# Tuning an antibody against a STAS domain protein

The target, a STAS domain-containing protein from Geodermatophilus: MLHTHDRALVATLDRSAGTIRVSGHLTSLGADLVRGTADQLRSDGHLRVTLDVRGVRAADDEGWAVLRELHRDFRRDGGELLIRG

The starting antibody Fv: VH: QVQLVQSGAEVKKPGSSVKVSCKASGGTLVAQTIGWVRQAPGQGLEWVGSVFINLELPNYARKFQGRVTITADKSSNIAYMELTSLRFEDTAVYYCARFAGYDDDEGDPDSDYGLDVWGQGTTVTVSS VL: QSALTQPPSASGSPGQSVTISCTGTYNDDGDYGRVSWYQQHAGKVPKLMIFEDSKRPSGVPDRFSGSKSGNTASLTVSGLQAEDEADYYCSSHGYYDNTLVFGGGTKLTVL

This is the structural model for those sequences.
Amino acid sequence: MLHTHDRALVATLDRSAGTIRVSGHLTSLGADLVRGTADQLRSDGHLRVTLDVRGVRAADDEGWAVLRELHRDFRRDGGELLIRG
Amino acid sequence: QVQLVQSGAEVKKPGSSVKVSCKASGGTLVAQTIGWVRQAPGQGLEWVGSVFINLELPNYARKFQGRVTITADKSSNIAYMELTSLRFEDTAVYYCARFAGYDDDEGDPDSDYGLDVWGQGTTVTVSS
Amino acid sequence: QSALTQPPSASGSPGQSVTISCTGTYNDDGDYGRVSWYQQHAGKVPKLMIFEDSKRPSGVPDRFSGSKSGNTASLTVSGLQAEDEADYYCSSHGYYDNTLVFGGGTKLTVL
Repeated sequence: MLHTHDRALVATLDRSAGTIRVSGHLTSLGADLVRGTADQLRSDGHLRVTLDVRGVRAADDEGWAVLRELHRDFRRDGGELLIRG
Repeated sequence: QVQLVQSGAEVKKPGSSVKVSCKASGGTLVAQTIGWVRQAPGQGLEWVGSVFINLELPNYARKFQGRVTITADKSSNIAYMELTSLRFEDTAVYYCARFAGYDDDEGDPDSDYGLDVWGQGTTVTVSS
Repeated sequence: QSALTQPPSASGSPGQSVTISCTGTYNDDGDYGRVSWYQQHAGKVPKLMIFEDSKRPSGVPDRFSGSKSGNTASLTVSGLQAEDEADYYCSSHGYYDNTLVFGGGTKLTVL
């Protein structure tokens, strides 16, 4: 039995702190949500964004690859993505 | 339960380098950060740095930037700490330790669970 | 630079209570990260005693309690026993980074 809601990534944004906390399943779709959220924080003026992934219960290679790319994108653009794992 | 097993003791000369390994095994946490803490004889605990194994991303304490390289092999779940240009004061026990993940308090944005699993320590002696 | 300041020593007699302080100077507005406390007996690896300022891991006796007020965290050891003689360290993360900071340690002596 597959529970599509059980595979979702849930993200909580603290806009003032520039922090994204995630829980659930880190797939490419869930990681794209994180990318969109992080990009919004960067456009709002957050040079440093903290991404807390300690709540991730399952992940695939595609999900991690999106986060690796996002980390590199931040560094290339003069910012920083601080991953808390 | 998660276990952290470190490589064996090292005796090194000043000016050389040492590389200590830390293999994480067991447990159910998906995201893993391995930290490195050292303790010189008769001294306190000192943070060296960490690596987020899943993305092989290091973080270094400012005191050690330029002399330490912390890496990971995510496929084998091994973290490494290499310290170069060794001095006598680098004589210490080097611990790896893991930051705790979420348990029943999942989603608490202010949670900080500390270092809940420690390796056995690796004694590095710098002697001429 | 972040720093966590602890007294270098503390002492008490069996059955008494002792409180060890840990004062941070890193976050100027007093908003430090959560504090953890570690116990280390001589020659042993450190053991996590308190996390998230006041929570105890499974297996840690409830005579160890933690609290935090402003930029000062406290570890209280009540009902002191001989085996409580050890070094105690606080730690916290730096405000906007993933660096960990340890206090200088407190040697607790049971008289």

The site spans a helix carrying W64, L67, R68 and H71, an arginine-rich stretch around R54 and R57, and the target's tail, I83 to G85. Antibody residues are marked HC (heavy chain) or LC (light chain) and numbered sequentially along each chain; unmarked residues belong to the target.

All structures and binding changes here are computed, and none has been checked by experiment. Each design is compared with the baseline, the best design so far.

## HC A31->K + L57->Y + A100->G + D110->S

Problem: HC A31 packs against V53 and G85, and HC L57 against H71. HC A100 grazes R54, and HC D110 grazes R21. What's the verdict?

Solution: Unfavourable, with weaker predicted binding. HC K31, Y57 and S110 all gain hydrogen bonds, but those from HC T33 to G85 and HC Y102 to D52 disappear. The new bonds may not repay the disruption.

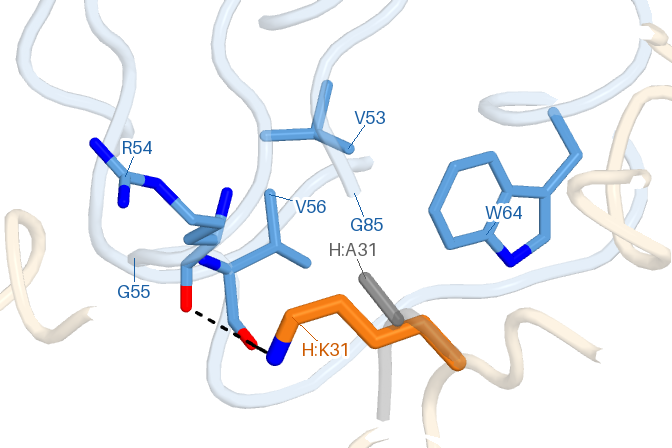
HC A31->K near V53, R54, V56 and W64, with the old side chain gray, the new one orange and target residues blue. Only one of the repeated predictions is pictured each time, with dashes for its possible hydrogen bonds; the text follows the consensus of the predictions, so the two can differ.

## HC T33->N

Problem: HC T33 hydrogen-bonds to the backbone of G85. Verdict on asparagine here?

Solution: Predicted to be detrimental. HC N33 only brushes G85, and the bond is gone. Both side chains are polar, but threonine's shorter reach probably places its hydroxyl where this backbone needs it.

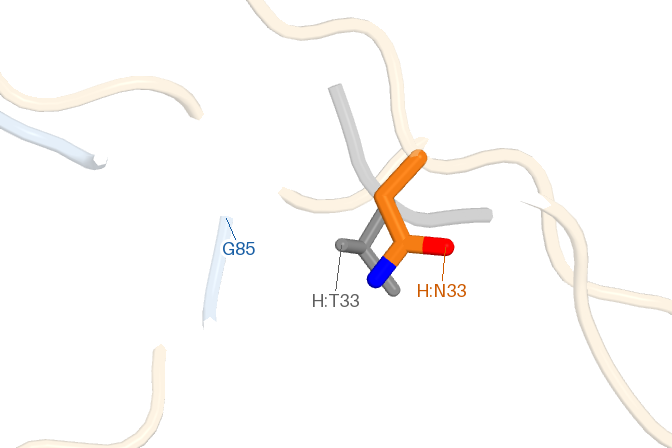
HC T33->N beside G85.

## HC F52->I + Y102->K + E106->D + LC H93->F

Problem: HC F52 rests on V53, W64, I83 and G85. HC Y102 hydrogen-bonds to D52 and lies against R54 and G55. HC E106 and LC H93 make no lasting contact. What is the expected outcome?

Solution: Probably diminished binding. HC I52 keeps only I83 and G85, while HC K102 puts a positive charge near R54. Repulsion is a plausible cause, though no substitution is isolated.

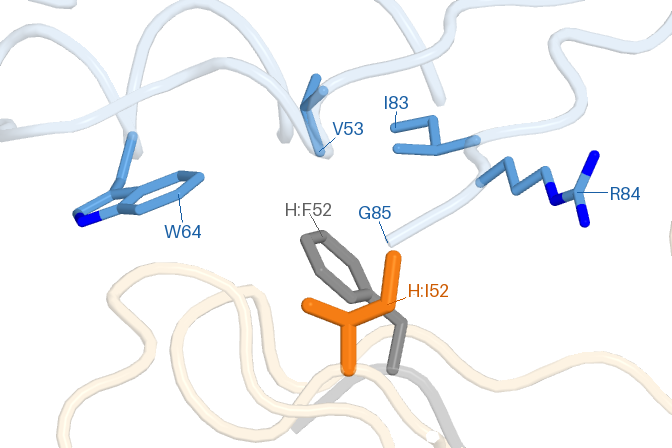
HC F52->I among V53, W64, I83 and G85.

## HC L55->R + D110->S

Problem: HC L55 nestles against W64, L67 and R68, while HC D110 skims R21. Should this design bind worse than the baseline?

Solution: Yes, far worse in the prediction, with no reliable binding pose. HC D110->S kept a pose earlier, so suspicion falls on the arginine, which brings a positive charge to a greasy patch beside R68.

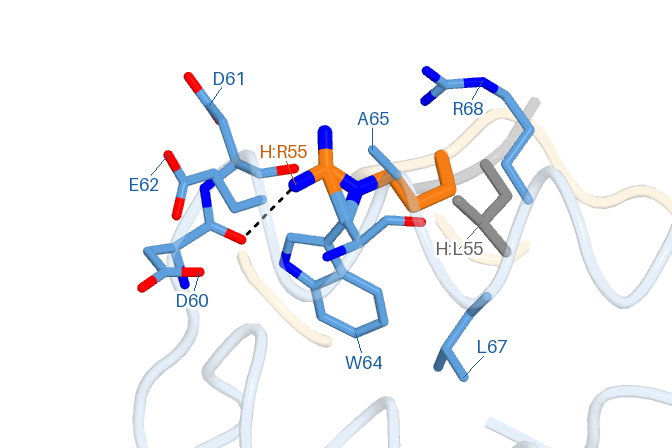
HC L55->R near W64, L67 and R68.

## HC Y102->F + S111->L + D112->S + Y113->K

Problem: HC Y102 hydrogen-bonds to D52, HC S111 makes a backbone bond with R54, HC D112 forms a salt bridge with R84, and HC Y113 grazes R54. Should this combination be avoided?

Solution: Yes, predicted binding drops. HC L111 keeps the backbone bond, but HC F102 lacks the hydroxyl for D52, and HC S112 lacks the charge for R84. HC P109 also loses its bond to R21. These polar losses likely add up.

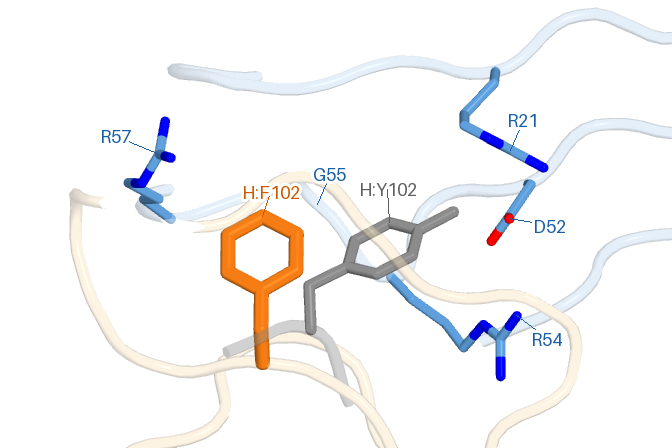
HC Y102->F near D52, R54, G55 and R57.

## HC N54->F + Y102->R

Problem: HC N54 leans on W64, and HC Y102 contacts D52, R54 and G55. Where does this design land relative to the baseline?

Solution: Far below it in predicted binding, and the model cannot place the antibody with confidence. HC R102 may be repelled by the target's R54, or the rigid ring of HC F54 may crowd W64.

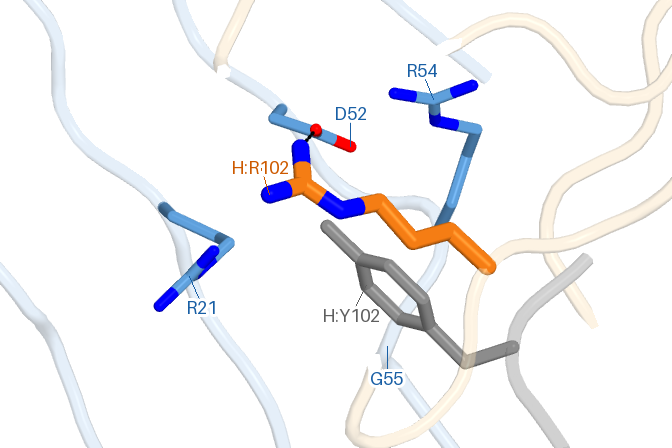
HC Y102->R near R21, D52, R54 and G55.

## HC L55->Y + D110->E

Problem: HC L55 sits on W64, L67 and R68, and HC D110 lightly touches R21. What's the verdict on this pair?

Solution: Strongly unfavourable, with much weaker predicted binding and no dependable pose. Aspartate to glutamate is a mild change at a marginal contact, so the likelier problem is a tyrosine too bulky for leucine's place.

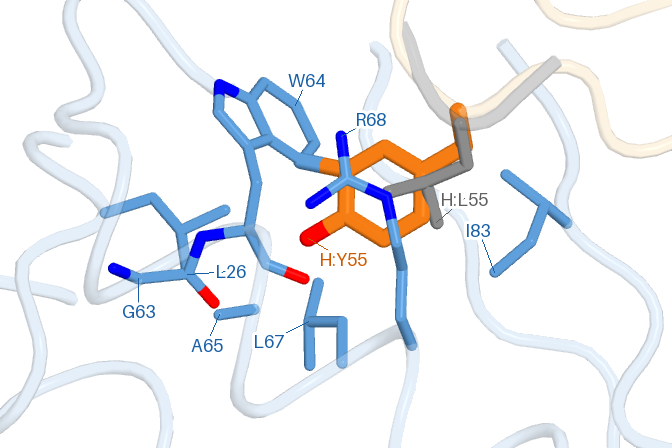
HC L55->Y near W64, L67, R68 and I83.

## HC L57->F

Problem: HC L57 packs against H71. Verdict on phenylalanine?

Solution: Severely detrimental in the prediction: this substitution alone leaves no trustworthy pose. A flat ring may fit poorly here. The earlier design with HC Y57 also fell back but kept a pose, so size is unlikely to be the whole explanation.

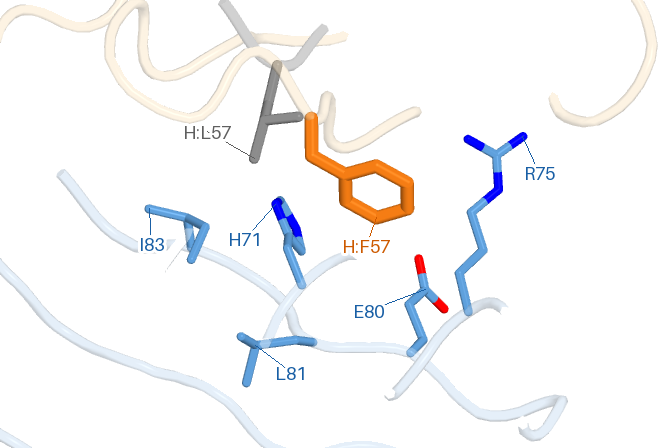
HC L57->F near H71, L81 and I83.

## HC D103->L + Y113->E

Problem: HC D103 has no stable target contact, and HC Y113 just reaches R54. What is the expected outcome?

Solution: Probably unchanged binding, so the baseline stays. HC L103 grazes G55 and R57, and HC E113 forms no salt bridge with R54. HC Y102 loses its contacts at no evident net cost, suggesting they are dispensable.

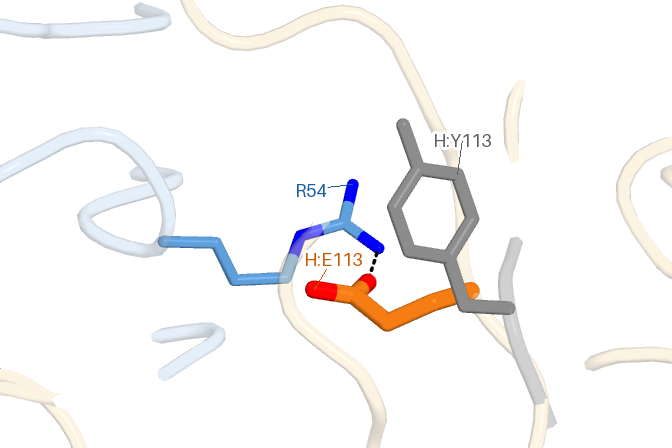
HC Y113->E beside R54.

## HC V30->I + L57->P

Problem: HC V30 lies against V56 and R57, and HC L57 against H71. Should this design bind worse than the baseline?

Solution: Yes, it is predicted to be much worse, and no convincing pose emerges. Proline restricts the backbone and could distort the loop facing the helix, although the larger HC I30 cannot be cleared.

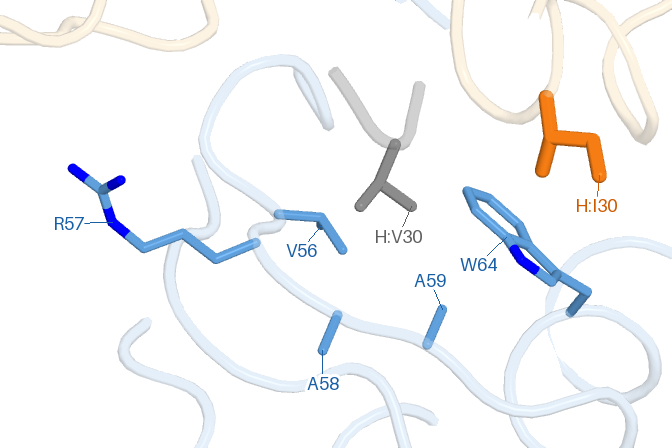
HC V30->I laid onto the earlier design's pose, near V56, R57, A58 and W64.

## HC A31->I + F52->I + N54->R + E106->D

Problem: HC A31 touches V53 and G85; HC F52 touches both, plus W64 and I83. HC N54 rests on W64, and HC E106 has no regular partner. Should this combination be avoided?

Solution: No, it boosts predicted binding and becomes the baseline. HC I31 spreads across V53, V56, W64 and G85, perhaps covering surface that the smaller HC I52 vacates. HC R54 keeps W64 and adds a salt bridge to D61, despite nearing the like-charged R68. HC L55 trades R68 for I83.

HC F52->I and E106->D also appeared in a weaker design, which points toward the other two substitutions without isolating either.

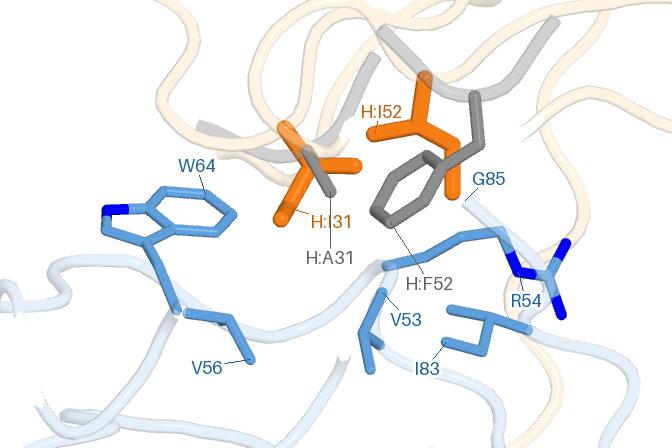
HC A31->I and F52->I among V53, V56, W64, I83 and G85.

## HC L55->V

Problem: HC L55 now packs against W64, L67 and I83. Where does valine land relative to the baseline?

Solution: Below it, by prediction. HC V55 holds W64 and L67 but loses I83. The chemistry is still hydrophobic, so the shorter side chain probably just underfills the space.

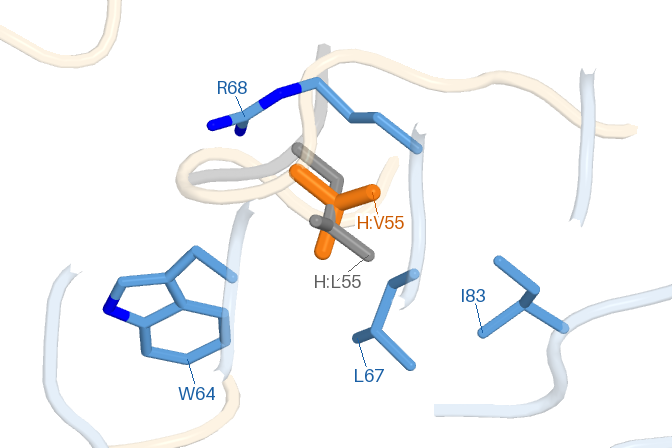
HC L55->V near W64, L67, R68 and I83.

## HC I52->N + Y102->E

Problem: HC I52 contacts I83 and G85, while HC Y102 lies along R54, G55 and R57. What's the verdict?

Solution: Very unfavourable, with far weaker predicted binding and no credible pose. Asparagine probably suits the nonpolar I83 poorly. Glutamate might seem a natural partner for the nearby arginines, but it does not rescue this design and may share the blame.

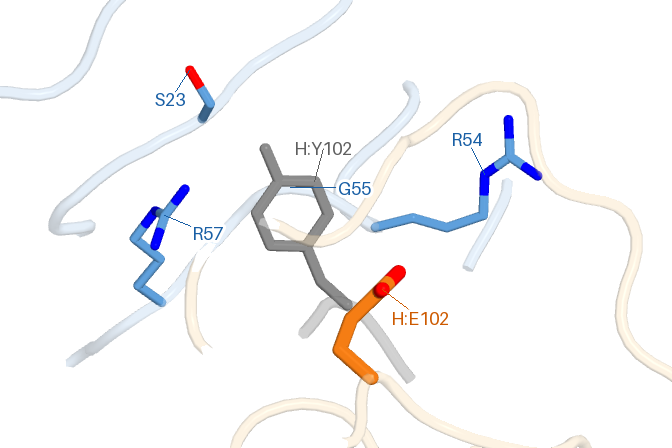
HC Y102->E near R54, G55 and R57.

## HC L55->Q + F99->Y + D112->L + LC Y96->S

Problem: HC L55 meets W64, L67 and I83, and HC F99 brushes G85. HC D112 forms salt bridges with R54 and R84, and LC Y96 touches A17. Verdict on this set?

Solution: Predicted to be highly detrimental, leaving the pose uncertain. HC Q55 puts a polar group on a hydrophobic patch, and HC L112 cannot pair with arginines. Either could contribute.

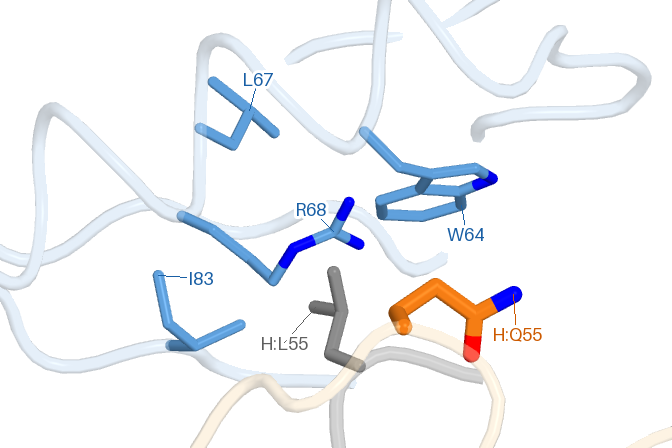
HC L55->Q near W64, L67, R68 and I83.

## LC G94->V

Problem: LC G94 makes no sustained contact with the target. What is the expected outcome of valine here?

Solution: Probably improved binding, and this becomes the baseline. LC V94 makes no contact either, but LC Y96 moves from A17 to R48, and LC N98 gains L82. Replacing flexible glycine may steady or reshape the loop, an indirect effect the contacts cannot confirm.

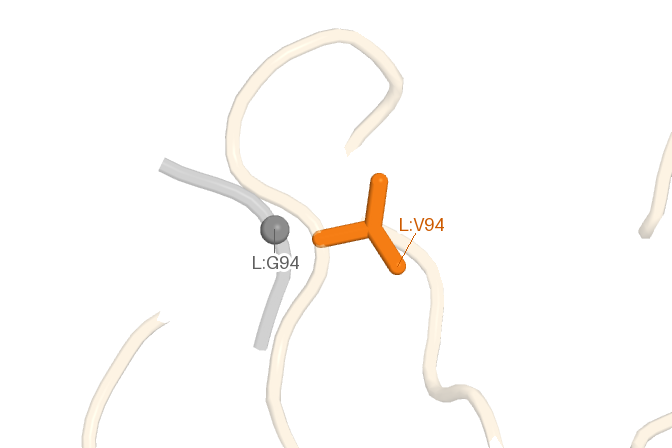
LC G94->V, with no target residue close enough to draw.

## HC L57->I + LC D31->R

Problem: HC L57 rests on H71, and LC D31 has no steady partner on the target. Should this design bind worse than the baseline?

Solution: No, it is predicted to bind better, and both substitutions are kept. HC I57 retains H71 and also packs against R68, while LC R31 stays out of contact. Isoleucine's different branching may fit the helix better, though an indirect LC contribution remains possible.

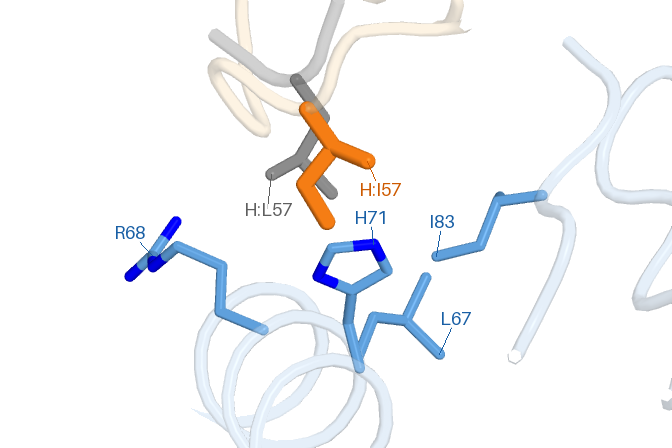
HC L57->I near L67, R68, H71 and I83.

## The best design

The best design carries HC A31->I + F52->I + N54->R + L57->I + E106->D + LC D31->R + G94->V. It has a confidently modelled interface and is predicted to bind far better than the start.

Its sequences: VH: QVQLVQSGAEVKKPGSSVKVSCKASGGTLVIQTIGWVRQAPGQGLEWVGSVIIRLEIPNYARKFQGRVTITADKSSNIAYMELTSLRFEDTAVYYCARFAGYDDDDGDPDSDYGLDVWGQGTTVTVSS VL: QSALTQPPSASGSPGQSVTISCTGTYNDDGRYGRVSWYQQHAGKVPKLMIFEDSKRPSGVPDRFSGSKSGNTASLTVSGLQAEDEADYYCSSHVYYDNTLVFGGGTKLTVL

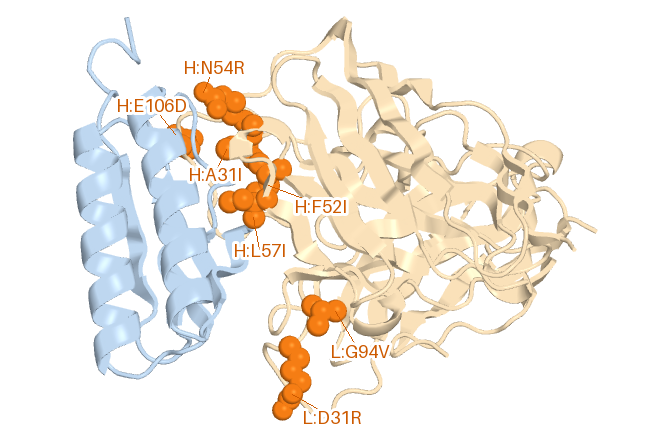
The final complex, with the target pale blue, the antibody pale orange and side chains that differ from the start as orange spheres.

## What this target wants

The predictions favor branched hydrophobic side chains across the helix and tail: valine at HC 30, isoleucine at HC 31, 52 and 57, and leucine at HC 55. Together they cover V53, W64, L67, H71 and I83. HC 55 looks especially demanding, since every design replacing its leucine falls back.

Around that core, they favor well-placed polar partners: HC T33 for the G85 backbone, HC R54 for D61, and HC D112 for R84. HC P109 and S111 add backbone hydrogen bonds with R21 and R54. LC Y96 engages R48 and LC N98 bonds to the I83 backbone, with LC V94 apparently supporting their loop.

The predictions argue against asparagine at HC 33, valine at HC 55 and phenylalanine at HC 57, each tested alone. Evidence from combined substitutions, which is less certain, also discourages polar or bulky residues at HC 55, proline at HC 57, asparagine at HC 52, a charge at HC 102, and losing the acid at HC 112.